Target, a bacterial MaoC-like domain-containing protein: MQFSELKIGMKDSISKTITETDIILFAGITTDVNPAHINEEYAKTTMFKHRIAHGMLGAGLISAVLGTRLPGEGSIYLGQELKFLAPVYAEDTITATVEIIELIPEKNRVILKTICTNQNGIEVIAGKATLMKK

Starting antibody Fv: VH: EVTLKESGPALVKPTQTLTLTCTFSGFSLNAYRDGVGWIRQPPGKALEWLANIDASDNKDYNPSLKNRLTISKDTSKNQVVLTMTNMDPVDTATYYCARIVALIILVWGQGTMVTVSS VL: DIQMTQSPSSLSASVGDRVTITCLASEDIIDNLAWYQQKPGKAPKLLIYAAEVLLSGVPSRFSGSGSGTDYTLTISSLQPEDFATYYCQQNFEFPWTFGGGTKVEIK

Structure prediction before any mutation:
Amino acid sequence: MQFSELKIGMKDSISKTITETDIILFAGITTDVNPAHINEEYAKTTMFKHRIAHGMLGAGLISAVLGTRLPGEGSIYLGQELKFLAPVYAEDTITATVEIIELIPEKNRVILKTICTNQNGIEVIAGKATLMKK
Amino acid sequence: EVTLKESGPALVKPTQTLTLTCTFSGFSLNAYRDGVGWIRQPPGKALEWLANIDASDNKDYNPSLKNRLTISKDTSKNQVVLTMTNMDPVDTATYYCARIVALIILVWGQGTMVTVSS
Amino acid sequence: DIQMTQSPSSLSASVGDRVTITCLASEDIIDNLAWYQQKPGKAPKLLIYAAEVLLSGVPSRFSGSGSGTDYTLTISSLQPEDFATYYCQQNFEFPWTFGGGTKVEIK
């Protein structure tokens, strides 16, 4: 998809069930071994009552939809704002949805609203992304 | 559609034990992210959170009432039970059960009024 | 325990009015705040969670704002069906606690 084909209001999404394996792998890759993510006995003592996924793991689904679907291949990821609104647990199904809200043709920039929702319609992540597309 | 319905006695004498049952449909309590909580509201007064239980049998109680409350579940019947001991006239309230998702009180039952008097 | 102080306790308004309800937490609750609507004889209904996120199906005339200890529910143009009591609730730490309520009445 070329920049000239992009329009305000275009949307796309990716959906994934988050597993315990995903959380453990993300902790290993990122070195984020905070016990809230990996130690269930510790997590039971928190307000969350179970291990929670890293906020950045859920945000990774935004990167996936941007880079593989809309605007898709050949995009350069320039910036991302994120707000973490609710916890994500193992076995939650997270849908990352992106929507083009602004186009800047003279700089080949695309600005997208980016959200993640869980299987019950709860918005767990909100944000905005800026990408370049030729 | 998610629904919850509270059942139990409308009248309880002081010192007796109250047992309330929440029967729900449209979800199952079989993944630890799913929970049911209890909240009460005395007539004309604010809401007061009582207890939560989740699918993994993790329980939280309001500490002001902890020695009086017991929460349990029967996942095969889609039921959660709240037991409250040593009832007093100040415990007169409407009792609600509710679905908890991601620490949010998402869907409430219709409530059941419990009056505590001699 | 985190105390939630809600104001005003009641207000009178006309259809079409902008209504603002304030909720103060005794400690920073980091946007862990919900708003509920309750009509007489009915259960509360969730309107807003995470301080500002509207539940799907809630009319866009409702909005939430604020941060830290200070939070606000706004109804931009009051409708006949909006006459109810509104409660805030923090879900930052147990015990979860509610504001005292704000009754919105017809003027």

The site consists mostly of target loops: M47 to H50, L85 to P87, Y89 and A90, and N118 to E123. Helices contribute E20 and K44, and strands contribute K83, E91 and D92. Antibody residues are labelled heavy or light and numbered sequentially along each chain. All structures and outcomes here are computed from a structural model, so they are plausible but have not been measured.

In the starting design, CDR-H3 lies against target M47, F48, P87, N120 and I122. CDR-H1 covers the area around target Y89, and CDR-H2 meets target K49 and H50. The light chain reaches target K49, K83, L85, I122 and E123. Each candidate makes one substitution in the template, the best design up to that point, and is compared with it.

Heavy I104E ranks worse than the starting design. In CDR-H3, the isoleucine rests against target I122, whereas the glutamate finds no lasting partner. A charged side chain is probably a poor match for this nonpolar neighbour, and the isoleucine stays.

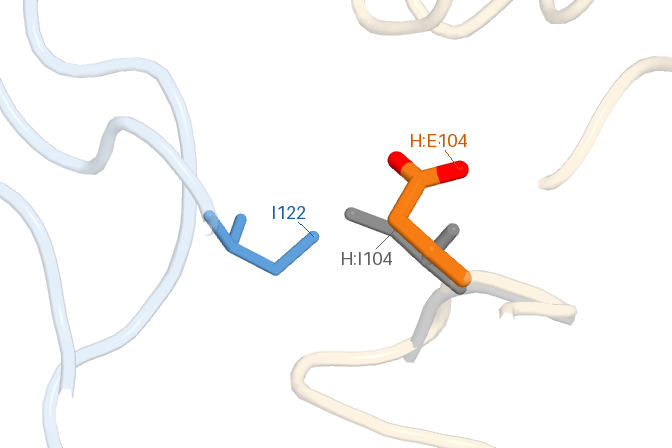
Heavy I104E near target I122, with the old side chain in gray, the new one in orange and the target in blue. Each close-up shows one of several predicted models, with close polar atoms joined by dashes; the text goes by what most predictions agree on, which may be fewer bonds.

Light F94L leaves the ranking about where it was. The CDR-L3 phenylalanine lies against target K49, which the smaller leucine only grazes. That contact seems to contribute little, and the template is unchanged.

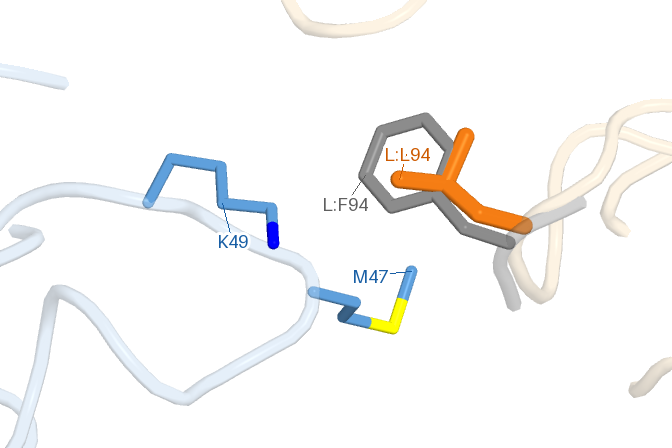
Light F94L with target M47 and K49.

Light Y49W comes out far behind in the prediction. This framework tyrosine sits against target I122 and hydrogen-bonds to the backbone of target E123. With tryptophan, the complex cannot be modelled reliably, so its contacts are unknown. The larger ring may fit poorly, and it lacks the tyrosine hydroxyl. The substitution is dropped.

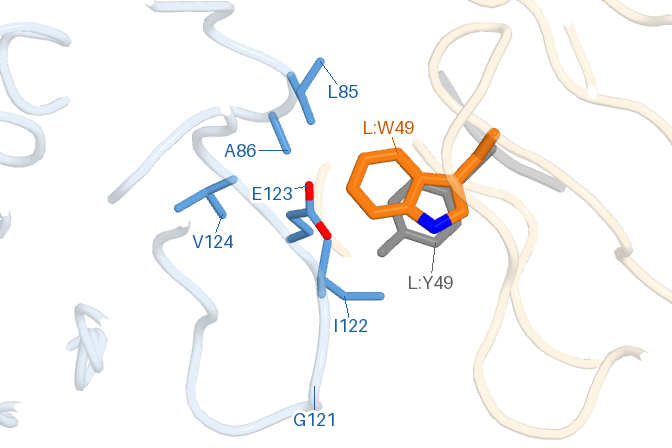
Light Y49W with target L85, A86 and G121 to V124.

Heavy G35Q is expected to enhance affinity. Neither glycine nor glutamine at this CDR-H1 position keeps in contact with the target. Elsewhere, heavy R33 gains a hydrogen bond to target N120, and heavy D54 loses its packing against target H50. The effect may be indirect, since replacing glycine restricts a backbone and can shift nearby side chains, but the contacts do not establish the cause. This candidate becomes the template.

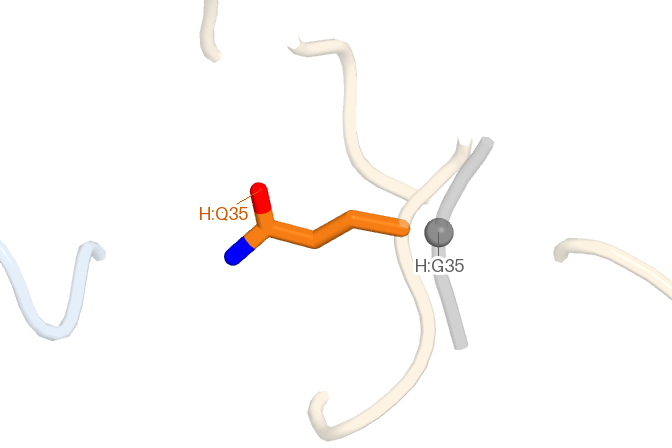
Heavy G35Q, with no target residue near enough to be shown.

Heavy L103D ranks far lower than the new template. The CDR-H3 leucine nestles among target M47, F48 and P87, while aspartate merely brushes M47. Heavy R33 also loses its salt bridge to target D92 and its contacts with target Q119 and N120. A carboxylate is costly to remove from water, and this hydrophobic patch probably offers nothing in return. Leucine is retained.

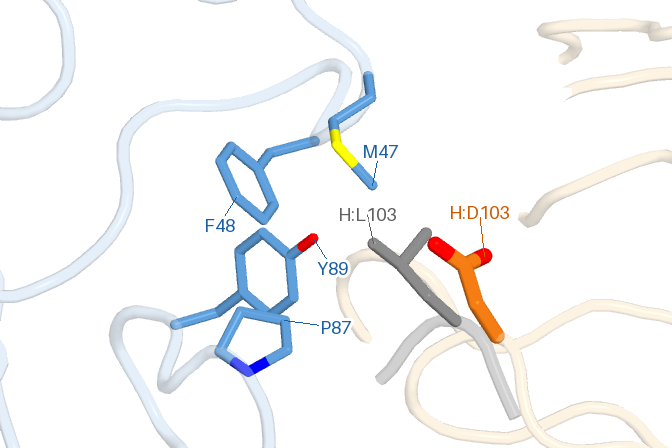
Heavy L103D with target M47, F48, P87 and Y89.

Light V53N is expected to reduce affinity sharply. In the template, this CDR-L2 valine leans against target E123. Asparagine hydrogen-bonds to the same residue instead, and the bond between heavy R33 and target N120 disappears. A new hydrogen bond has to compete with water, and here it apparently does not make up for the fit of the valine, which is kept.

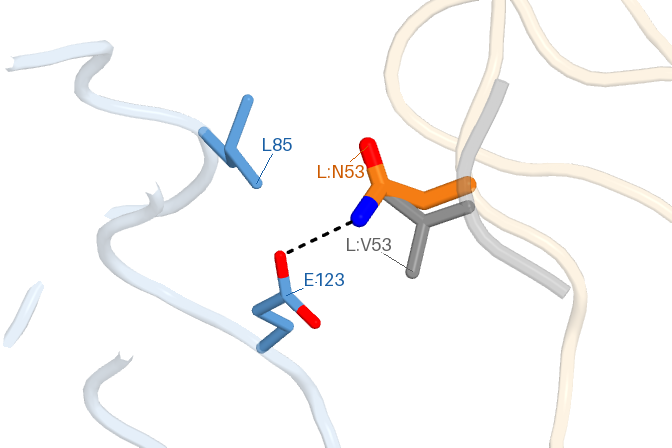
Light V53N beside target L85 and E123.

At the same position, light V53Y ranks worse. Tyrosine keeps the valine's contact with target E123 and extends to target L85 and A126, but heavy R33 loses its hold on target Q119 and N120. The ring may shift how the antibody sits, gaining contact locally at a cost elsewhere. It is not adopted.

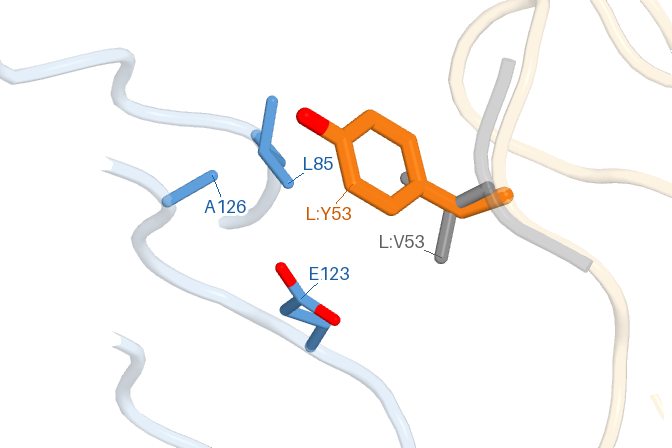
Light V53Y with target L85, E123 and A126.

Light D31E comes out roughly level with the template. The CDR-L1 aspartate forms a salt bridge with target K83, whereas the longer glutamate makes no persistent contact despite having the same charge. The bond from heavy R33 to target N120 is lost as well. Neither interaction appears essential, and the template stands.

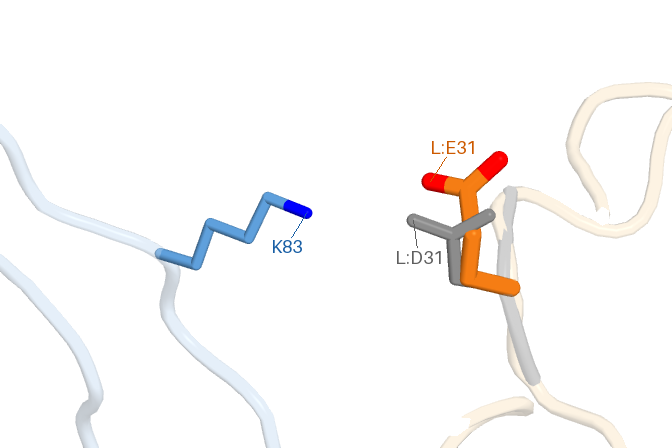
Light D31E beside target K83.

With light Y49G, the design ranks far worse. Removing the side chain eliminates the packing against target I122 and E123, along with the hydrogen bond to the E123 backbone. Since tryptophan also fares badly, the position seems to call for the particular size and hydrogen bonding of tyrosine, which remains in place.

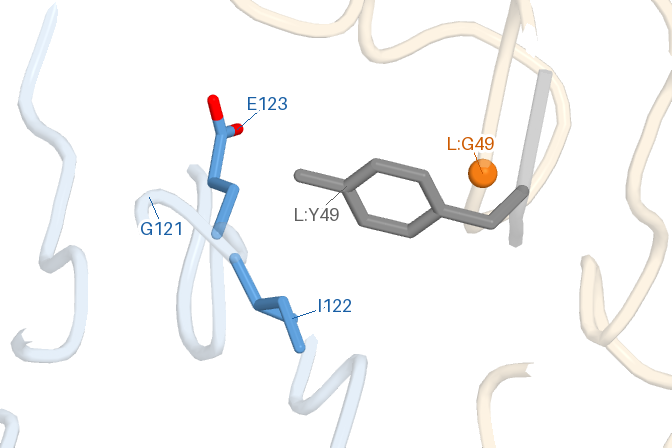
Light Y49G with target G121, I122 and E123.

Heavy N58E is expected to leave affinity about the same. The CDR-H2 asparagine touches target K49 and hydrogen-bonds to its backbone, while glutamate forms a salt bridge with target K44 instead. Light F94 moves from target M47 to K49, light F92 picks up M47, and heavy R33 loses its bond to target N120. Gains and losses may simply cancel, and the substitution is not carried forward.

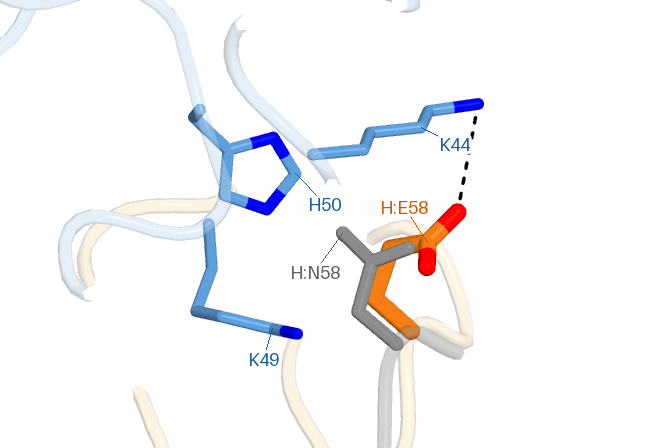
Heavy N58E with target K44, K49 and H50.

Heavy N58W also ranks about even with the template. Tryptophan gives up the backbone hydrogen bond and spans target K44 and K49. Several other contacts rearrange: heavy D54 gains packing against target H50 and light V53 against target L85, for example, while heavy Y32 loses target Y89 and heavy R33 loses target N120. Heavy position 58 appears to tolerate quite different chemistries, and the asparagine stays.

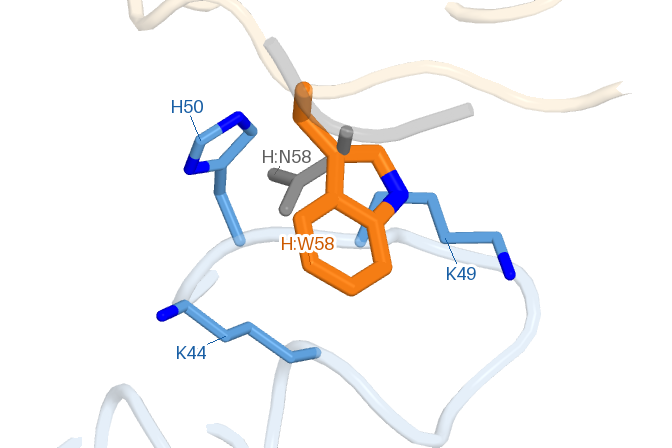
Heavy N58W with target K44, K49 and H50.

Light V53F falls far behind in the prediction. Like tyrosine, phenylalanine reaches beyond target E123 to L85 and A126, and the bond from heavy R33 to target N120 is again absent. The contacts do not explain why it fares worse than tyrosine. Together with the asparagine result, this suggests that the compact, branched, nonpolar valine suits the position, and it is retained.

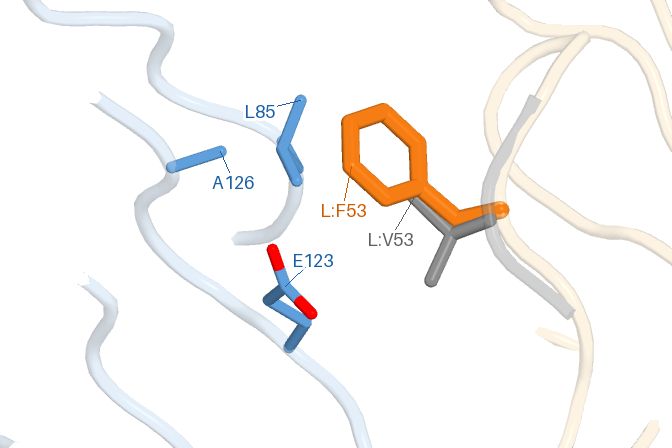
Light V53F with target L85, E123 and A126.

Heavy A102T ranks higher than the template. Both alanine and threonine at this CDR-H3 position rest on target P87, so no new partner accounts for the gain. Threonine adds a methyl group and a hydroxyl, and may fill the space more closely or steady the loop. The template now carries heavy G35Q and A102T.

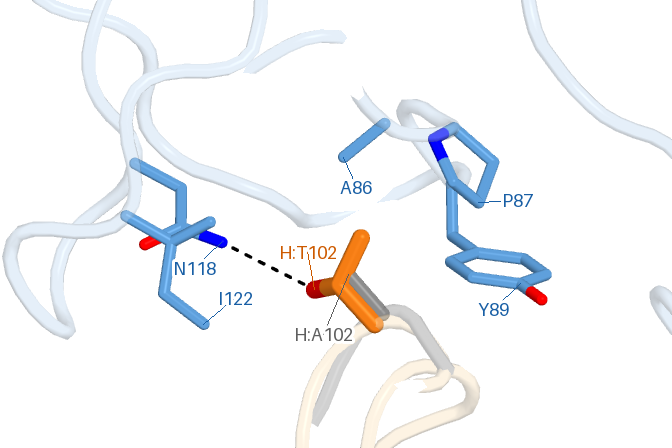
Heavy A102T with target A86, P87, Y89, N118 and I122.

Heavy R33K is expected to reduce affinity. The CDR-H1 arginine lies along target Y89, D92 and Q119, forming a salt bridge with D92 and a hydrogen bond with target N120. Lysine preserves the Y89 contact and the salt bridge but loses Q119 and N120. Packing is also lost between heavy V101 and target I122, and between light Y49 and target E123. Positive charge alone seems insufficient, and lysine is not kept.

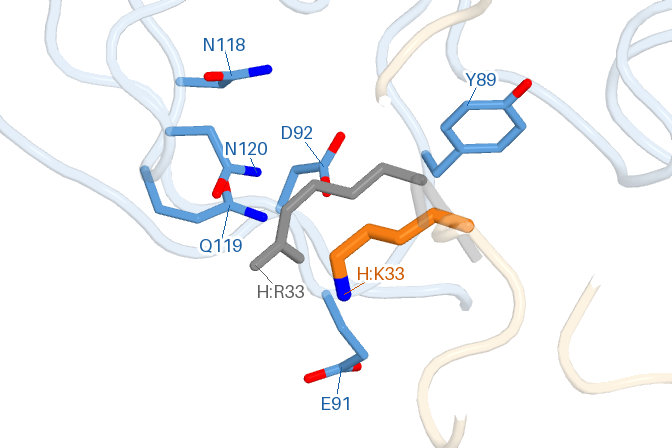
Heavy R33K with target Y89, E91, D92 and N118 to N120.

Heavy R33N comes out ahead in the prediction. Asparagine keeps the contact with target Y89 and the hydrogen bond to target N120, while giving up target Q119 and the D92 salt bridge. Heavy V101 loses target I122, and heavy L103 loses target M47. Set beside lysine, this suggests that bonding to N120 matters more at this position than pairing charges. The advantage over arginine is less clear, although a shorter side chain has less freedom to lose on binding. The substitution is adopted.

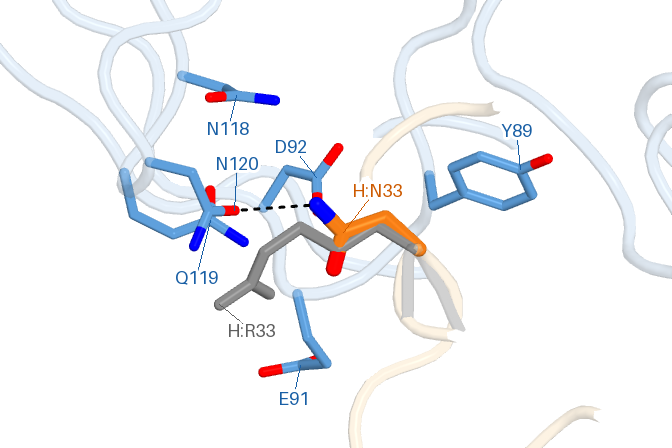
Heavy R33N with target Y89, E91, D92 and N118 to N120.

The best design overall combines heavy R33N, G35Q and A102T. It ranks far better than the starting design, and its interface is modelled with confidence.

Final design: VH: EVTLKESGPALVKPTQTLTLTCTFSGFSLNAYNDQVGWIRQPPGKALEWLANIDASDNKDYNPSLKNRLTISKDTSKNQVVLTMTNMDPVDTATYYCARIVTLIILVWGQGTMVTVSS VL: DIQMTQSPSSLSASVGDRVTITCLASEDIIDNLAWYQQKPGKAPKLLIYAAEVLLSGVPSRFSGSGSGTDYTLTISSLQPEDFATYYCQQNFEFPWTFGGGTKVEIK

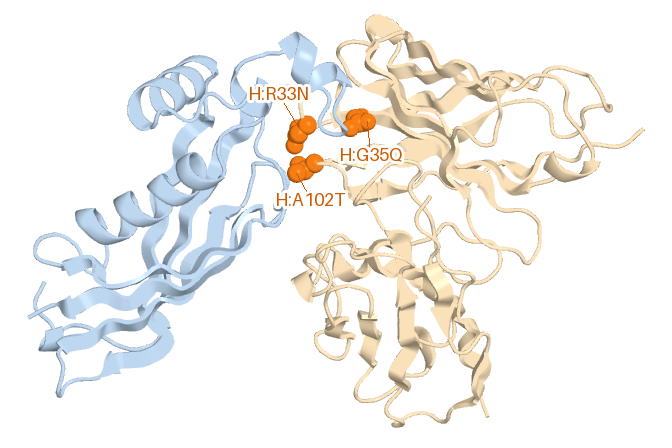
The final complex, with the target in pale blue, the antibody in pale orange and the side chains that differ from the start as orange spheres.

Against this target, the predictions favor an uncharged, largely hydrophobic CDR-H3, with heavy L103 on target F48 and P87 and heavy I104 on target I122. Threonine is preferred to alanine at heavy 102, where in the final model it touches target A86, P87 and I122 and hydrogen-bonds to target N118. In CDR-H1, they favor asparagine at heavy 33, a short polar side chain that reaches target Y89 and N120, and glutamine over glycine at heavy 35, away from direct contact. On the light chain, they favor tyrosine at 49 against target I122 and E123, and valine at 53 beside E123.

Heavy 58, light 31 and light 94 tolerate the replacements tried, without clear benefit. The predictions argue against acidic residues at heavy 103 and 104, lysine at heavy 33, glycine or tryptophan at light 49, and asparagine or the aromatic residues tried at light 53, even when these add a hydrogen bond or touch more of the target.